Side-chain replacements in a nanobody against a YbjN domain

The site on the YbjN domain-containing protein of Corynebacterium sanguinis mixes aromatic and aliphatic side chains with charged ones, spread over strands and loops. A binder has to cover the greasy patches while leaving the polar groups between them with suitable partners or access to water.

Target sequence: MAEHVTQDRIEALLTDLKLNHFRDSFDGMTRTGFPGLVCYFDVNPRGFKVTTHWLGAATTRHEAIELGLVLNQLNHELRHVRAHPVARGDGKTSVLFEAPFLTAGAVTDTQLRQVIEFYFSTIHRARDVLERRVPHLASKGFPR

Starting nanobody, the first lead: EVQLVESGGGLVQAGGSLRLSCVASGITSHLVATAWYRQPPGNERDWVATILFDQTRYADSVKGRFTVSRDNAKNTLYLQMNSLEPEDTATYYCWDLFKLIWGQGTLVTVSS

Computed backbone of the complex, before any changes:
């Protein structure tokens, strides 16, 4: 049966997928993570947005330029998901993946699972490209 | 608005122990998604340890000596540092993996 997306429905799906998650009481968003990636779900009446931070970073200007070139190439290959360089408060440049999913208010459990599995598959491939092309920028704390 | 605050640093003799704390106001993600880094004097920040949900990872240089733990009631993460060596001298930072924010750091000095 098609129903509105809620954090509870997302969490039930993550449980079925055997993925660790928690809901941050501060903003009400469900969070999950994978090696080198941390994700959160922003639910609104029109659907939801999934945001993922790649945990690598560029420290120098040359590294940030190098990263930007890789992201430009990556974005030509991605569907529905976009990768953005983002400035951190500490002067480093990190990467954010985003995908909005407009559900017009309701989706079935099968549709929700398909969209979220597509998103996770896409960001894993994107992470693997980043870590192959710019391994020196990958987070040391999350070797695979 | 949201901050991470490290504490527990200080001067310790080689072979000694310290426990560092990381407390966050207004966020709980640091309980499940935090990395510890350290910055030795004149050097870049080096990774020390990570907790992500039920997984922990440690840099080779600290394996067996350092342990990450959490206290949900106090909204606090700990780094227990045993068998300290002079090369462990550094400013220690916690890093919230979801908010991508650093704490201000706490200085650990290990004398020979």
């Amino acid at each position: 049966m098609a129903e509105h997306v809620t954090q509870d429905r997302i969490e039930a799906l993550l449980t079925d997928l055997k993925l660790n998650h928690f809901r941050d009481s501060f903003d009400g968003m469900t969070r999950t993570g994978f090696p080198g990636l941390v994700c959160y779900f922003d639910v609104n009446p029109r659907g939801f947005k999934v945001t993922t931070h790649w945990l690598g970073a560029a420290t120098t200007r040359h590294e940030a330029i190098e990263l930007g070139l890789v992201l430009n190439q990556l974005n030509h290959e991605l569907r529905h998901v976009r990768a953005h360089p983002v400035a951190r408060g500490d002067g480093k440049t990190s990467v954010l993946f985003e995908a909005p999913f407009l559900t017009a208010g309701a989706v079935t459990d099968t549709q929700l699972r398909q969209v979220i599995e597509f998103y996770f598959s896409t960001i894993h491939r994107a992470r693997d490209v980043l870590e192959r092309r710019v391994p020196h920028l990958a987070s040391k704390g999350f070797p695979r | 608005e949201v901050q991470l605050v490290e504490s527990g640093g200080g001067l310790v003799q080689a072979g000694g122990s310290l426990r560092l704390s990381c407390v966050a106001s207004g966020i709980t993600s640091h309980l499940v998604a935090t990395a510890w880094y350290r910055q030795p004097p004149g050097n870049e920040r080096d990774w020390v340890a990570t907790i992500l949900f039920d997984q922990t990872r440690y840099a080779d240089s600290v394996k067996g000596r350092f342990t990450v733990s959490r206290d949900n009631a106090k909204n606090t993460l700990y780094l227990q540092m045993n068998s300290l060596e002079p090369e462990d001298t550094a400013t220690y930072y916690c890093w919230d993996l979801f908010k991508l924010i650093w704490g201000q750091g706490t200085l650990v000095t290990v004398s020979s």

Residues are numbered sequentially along each chain, not by an antibody scheme. All structures and binding effects here come from computation rather than experiment.

1. The first round puts leucine in place of Asp54, a CDR2 residue that hydrogen-bonds to the target's Asn20. Predicted affinity falls, and the aspartate stays. The variant has no reliable modelled pose, but a hydrocarbon side chain cannot make that bond, which may explain the loss.

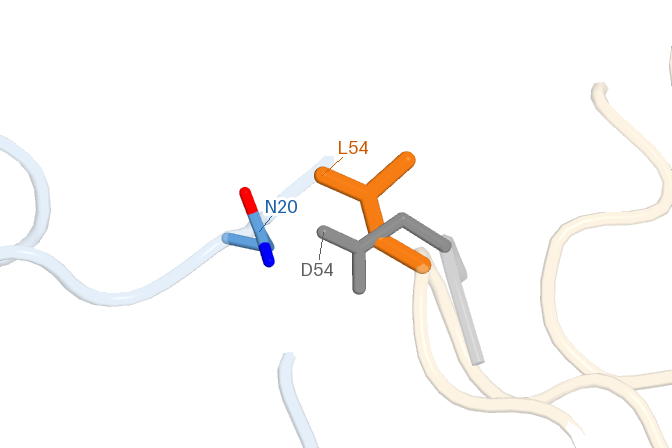
Leucine in place of Asp54 near target Asn20, with the old side chain gray, the new one orange and target residues blue. These views use one predicted model apiece and draw its polar contacts as dashes; only those that persist from model to model count as bonds in the text.

2. Methionine goes in place of Phe53 in CDR2, and alanine in place of Leu97 in CDR3. The ring lies against target Asn20, His21, Phe22 and Thr32, while the leucine touches target Leu55. Predicted binding is essentially unchanged, and the current lead stands. Met53 keeps only Phe22 and Thr32, and Ala97 meets target Phe142. The nanobody shifts, and fresh contacts, including a hydrogen bond from its Tyr37 to the backbone of target Pro143, may offset those lost.

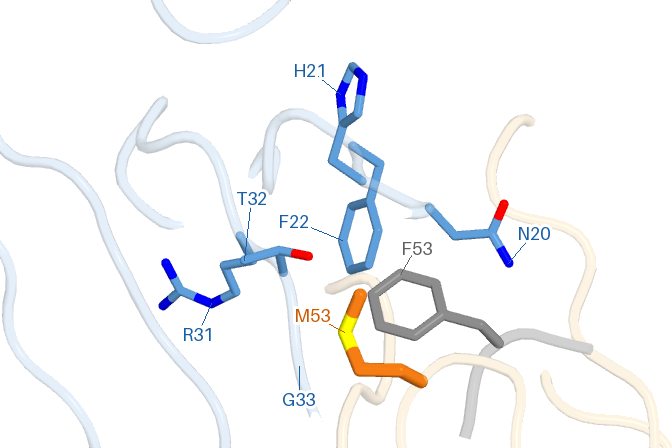
Methionine in place of Phe53, beside target Asn20, His21, Phe22 and Thr32.

3. In CDR2, Arg57 rests on target Pro143 and hydrogen-bonds to its backbone. Leucine in place of Arg57 is predicted to impair binding and is dropped. The new geometry is uncertain, though leucine plausibly lacks the reach and hydrogen-bond donors to engage this loop.

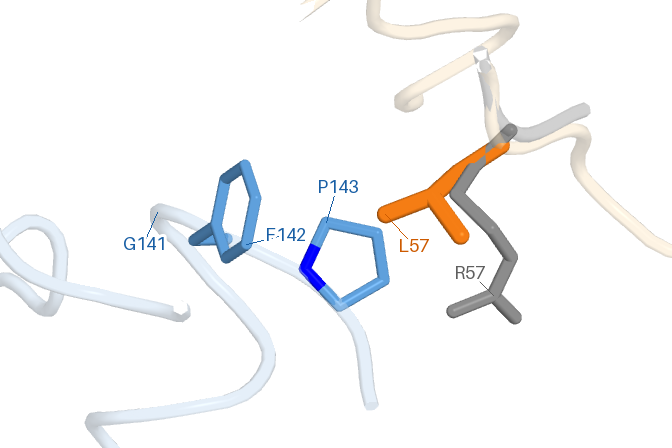
Leucine in place of Arg57, with target Gly141, Phe142 and Pro143.

4. This round pairs serine in place of Phe53 with glycine in place of Phe98. Both rings touch target Phe22 and Thr32, and Phe98, in CDR3, also reaches Arg31 and Val38. Predicted affinity falls sharply, so both rings stay. No dependable pose emerges. Removing so much hydrophobic surface is the likely cause, though neither replacement can be singled out.

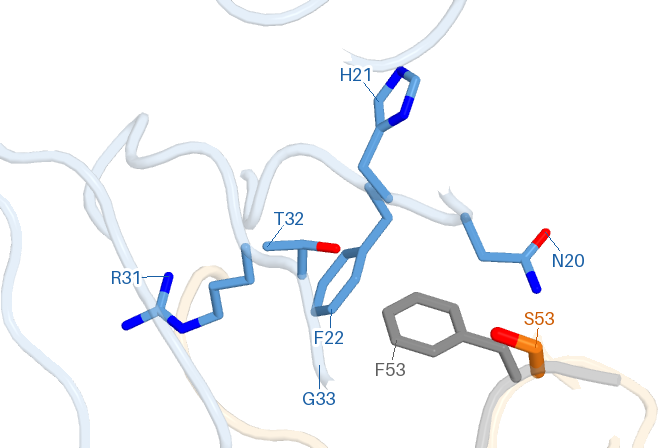
Serine in place of Phe53, laid onto the lead's pose near target Asn20, His21 and Phe22.

5. Valine goes in place of Ser29, a CDR1 residue touching target Phe22. The predicted effect is negative, and serine remains. A branched side chain may fit poorly here, but without a trustworthy pose the contacts offer no explanation.

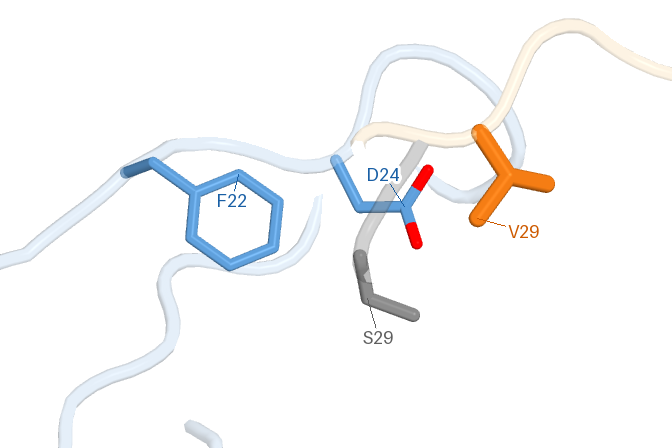
Valine in place of Ser29, laid onto the lead's pose beside target Phe22 and Asp24.

6. Leucine in place of Gly26, a CDR1 residue with no steady target contact, accompanies arginine in place of Phe98, whose partners include target Arg31 and Val38. Predicted binding is greatly reduced, and neither is kept. The pose is unresolved. Arginine could bring like charge near Arg31 while sacrificing ring packing, and losing glycine could also strain CDR1.

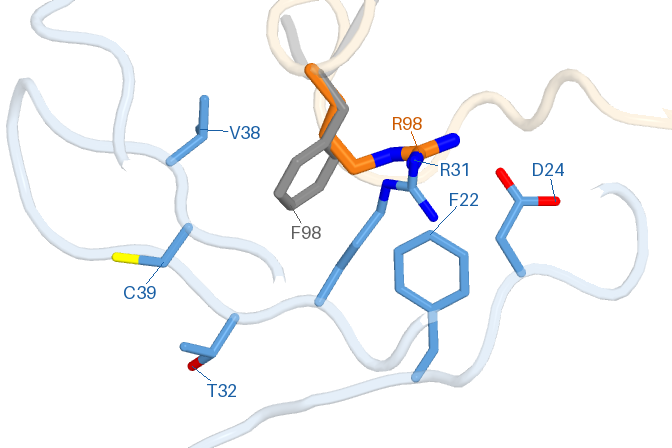
Arginine in place of Phe98, overlaid on the lead's pose among target Phe22, Arg31 and Val38.

7. Next come leucine in place of Phe53 and tyrosine in place of Leu97, altering the contacts around target Phe22 and Leu55 respectively. The pair is predicted to impair binding severely and is discarded. With no settled pose, lost aromatic contact at 53 and an awkward bulky phenol at 97 both remain possible causes.

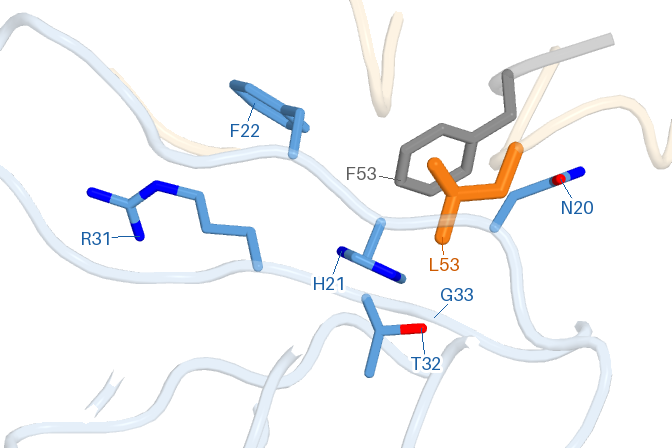
Leucine in place of Phe53, near target Asn20, His21, Phe22 and Thr32.

8. Glycine goes in place of both Asp54, the partner of target Asn20, and Phe98, which sits among target Phe22, Arg31, Thr32 and Val38. Predicted affinity falls steeply, leaving the current lead intact. The variant cannot be placed reliably. Every variant lacking Phe98 fares badly, suggesting that the ring matters, although each carries a second replacement.

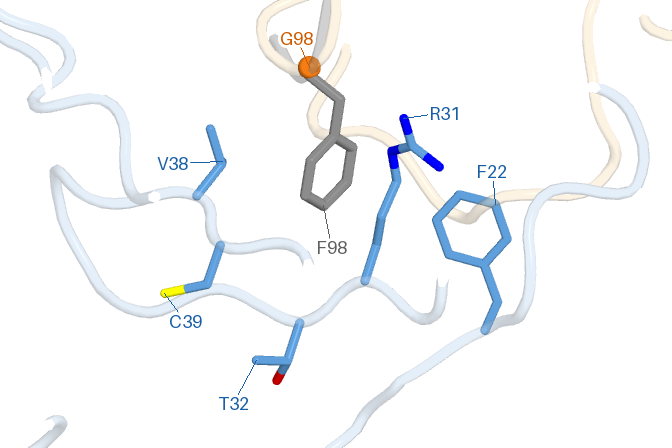
Glycine in place of Phe98, overlaid on the lead's pose with target Phe22, Arg31, Thr32 and Val38.

9. Phenylalanine in place of Leu52 in CDR2 joins arginine in place of Lys99 in CDR3. The leucine touches target Phe142, and the lysine sits near the likewise positive target Arg31. Predicted affinity rises greatly, and this variant becomes the current lead. Phe52 keeps Phe142 and adds target Gly33, while Arg99 forms a salt bridge with target Asp24. Binder Thr50 loses Phe142, and binder Phe53 loses Thr32. Broader packing and better charge pairing probably outweigh these losses, but their shares cannot be separated.

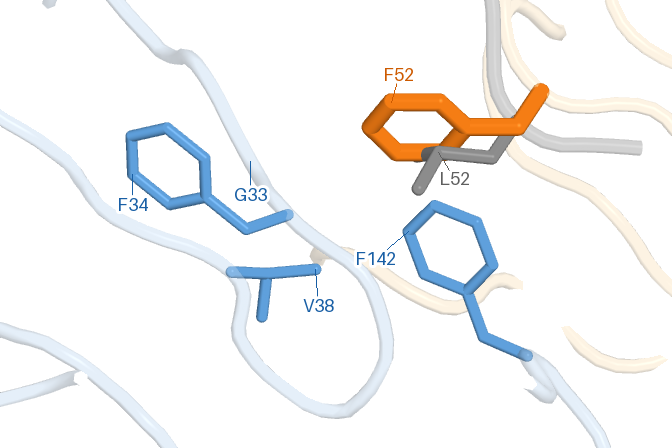
Phenylalanine in place of Leu52, with target Gly33, Phe34, Val38 and Phe142.

10. Isoleucine goes in place of Phe52, and valine in place of Leu97. Both old residues touch target Phe142, with the ring also on Gly33 and the leucine on Leu55. The predicted effect is strongly negative, and the pair is dropped. No clear pose results, but these smaller, beta-branched side chains may leave the space around Phe142 poorly filled.

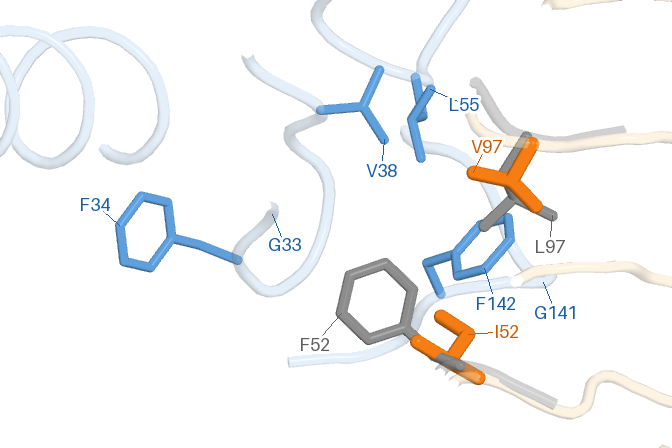
Isoleucine in place of Phe52 and valine in place of Leu97, near target Gly33, Leu55 and Phe142.

11. This round combines tyrosine in place of Ile27, which touches target Phe26 from CDR1, with leucine in place of Phe52, the ring on target Gly33 and Phe142. Predicted binding is much reduced, so the current lead holds. The new contacts are uncertain. The result fits a preference for an aromatic at 52, although the tyrosine could be responsible too.

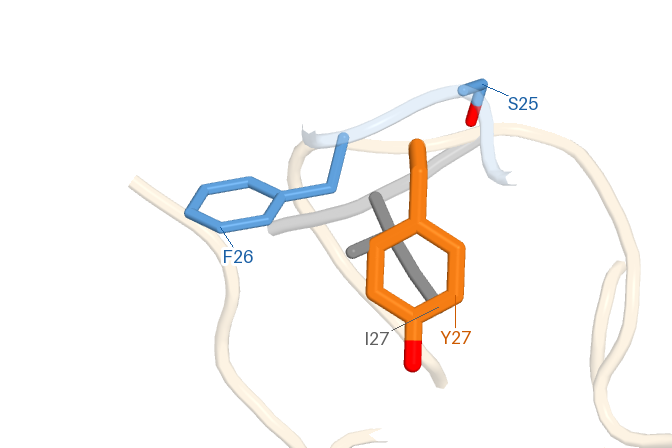
Tyrosine in place of Ile27, beside target Ser25 and Phe26.

12. Isoleucine in place of Phe53 comes with phenylalanine in place of Leu97. In the current lead, Phe53 covers target Asn20, His21 and Phe22, and Leu97 touches target Leu55 and Phe142. Predicted affinity falls heavily, and neither is carried forward. The model gives no firm pose. Isoleucine may be a poor substitute for a flat ring, but this round alone cannot assign the loss.

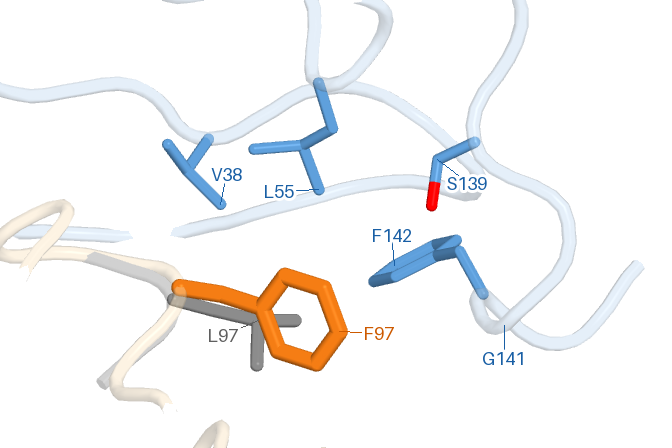
Phenylalanine in place of Leu97, among target Val38, Leu55 and Phe142.

13. Tryptophan goes in place of Phe53, the ring against target Asn20, His21 and Phe22. Predicted binding is improved, making this the current lead. Trp53 keeps those partners, reaches target Thr32 and hydrogen-bonds to the backbone of Gly33. Nearby, binder Phe52 gains target Phe34 and binder Phe98 gains Gly33, while some contacts with target Gly141 and Pro143 lapse. The indole probably suits this spot because it offers both a wider face and an NH donor.

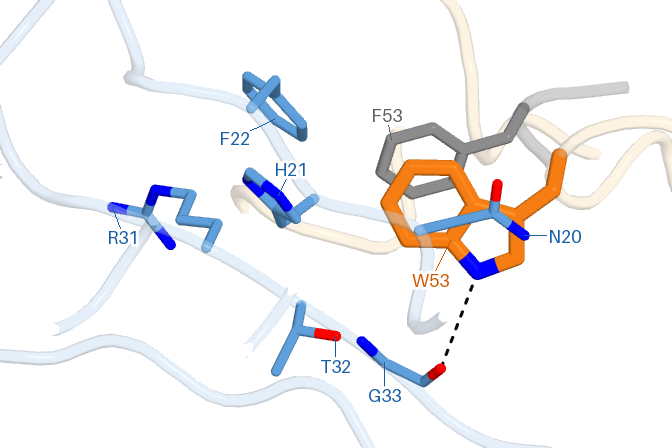
Tryptophan in place of Phe53, with target Asn20, His21, Phe22, Thr32 and Gly33.

14. Phenylalanine in place of Leu97, which touches target Leu55 and Phe142, is now tried alone. Predicted affinity stays about level, and leucine is retained. The ring meets the same partners while contacts elsewhere are traded, so extra bulk seems to add little. This points toward isoleucine as the trouble in round 12, although the background differs.

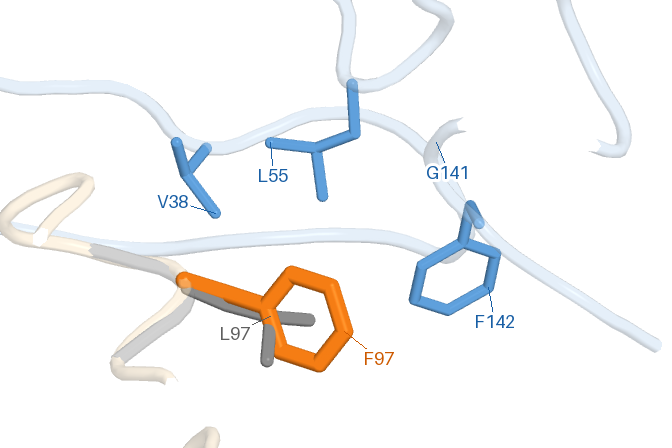
Phenylalanine in place of Leu97, near target Val38, Leu55, Gly141 and Phe142.

15. Phenylalanine goes in place of Trp53, the hydrogen-bond partner of target Gly33, and aspartate in place of Leu100, a CDR3 residue against target His53. Together they are predicted to impair binding greatly, and both are rejected. Phe53 touches only target Asn20 and Thr32. Asp100 leaves His53 for target Arg88 and a hydrogen bond to the Gly89 backbone, while binder Trp102 loses its bond to target Asp90. Undoing round 13 likely accounts for some of the loss, and trading hydrophobic packing for a charge may add to it.

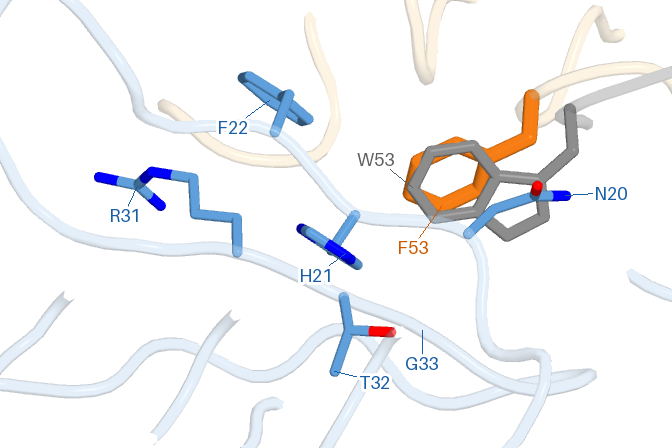
Phenylalanine in place of Trp53, beside target Asn20, Phe22, Thr32 and Gly33.

The best design overall is that of round 13, carrying Phe52, Trp53 and Arg99. Its modelled interface is confident, and its predicted binding is far better than that of the starting nanobody.

Final sequence: EVQLVESGGGLVQAGGSLRLSCVASGITSHLVATAWYRQPPGNERDWVATIFWDQTRYADSVKGRFTVSRDNAKNTLYLQMNSLEPEDTATYYCWDLFRLIWGQGTLVTVSS

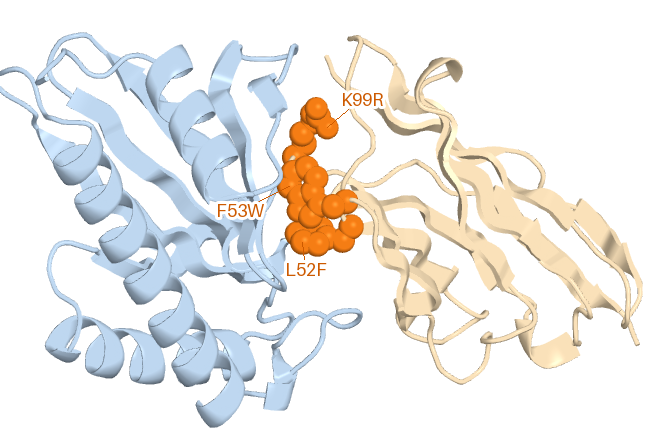
The final complex, with the target pale blue, the binder pale orange and side chains that differ from the start as orange spheres.

For this target, the predictions favor an aromatic core on the binder: phenylalanine at 52 against target Gly33, Phe34 and Phe142, tryptophan at 53 spanning Asn20 to Phe22 and bonding to the Gly33 backbone, and phenylalanine at 98 against Phe22, Arg31 and Val38. Beside that core, they favor arginine at 99 paired with target Asp24, and leucine at 100 on target His53. Of these preferences, only the tryptophan is isolated by a single replacement. Position 97 accepts leucine or phenylalanine about equally.

The predictions argue against valine at binder position 29 and leucine at 54 or 57, where the original polar residues do better. On the less direct evidence of paired replacements, they also discourage branched aliphatic side chains at 52 or 53, loss of the ring at 98, and a negative charge at 100.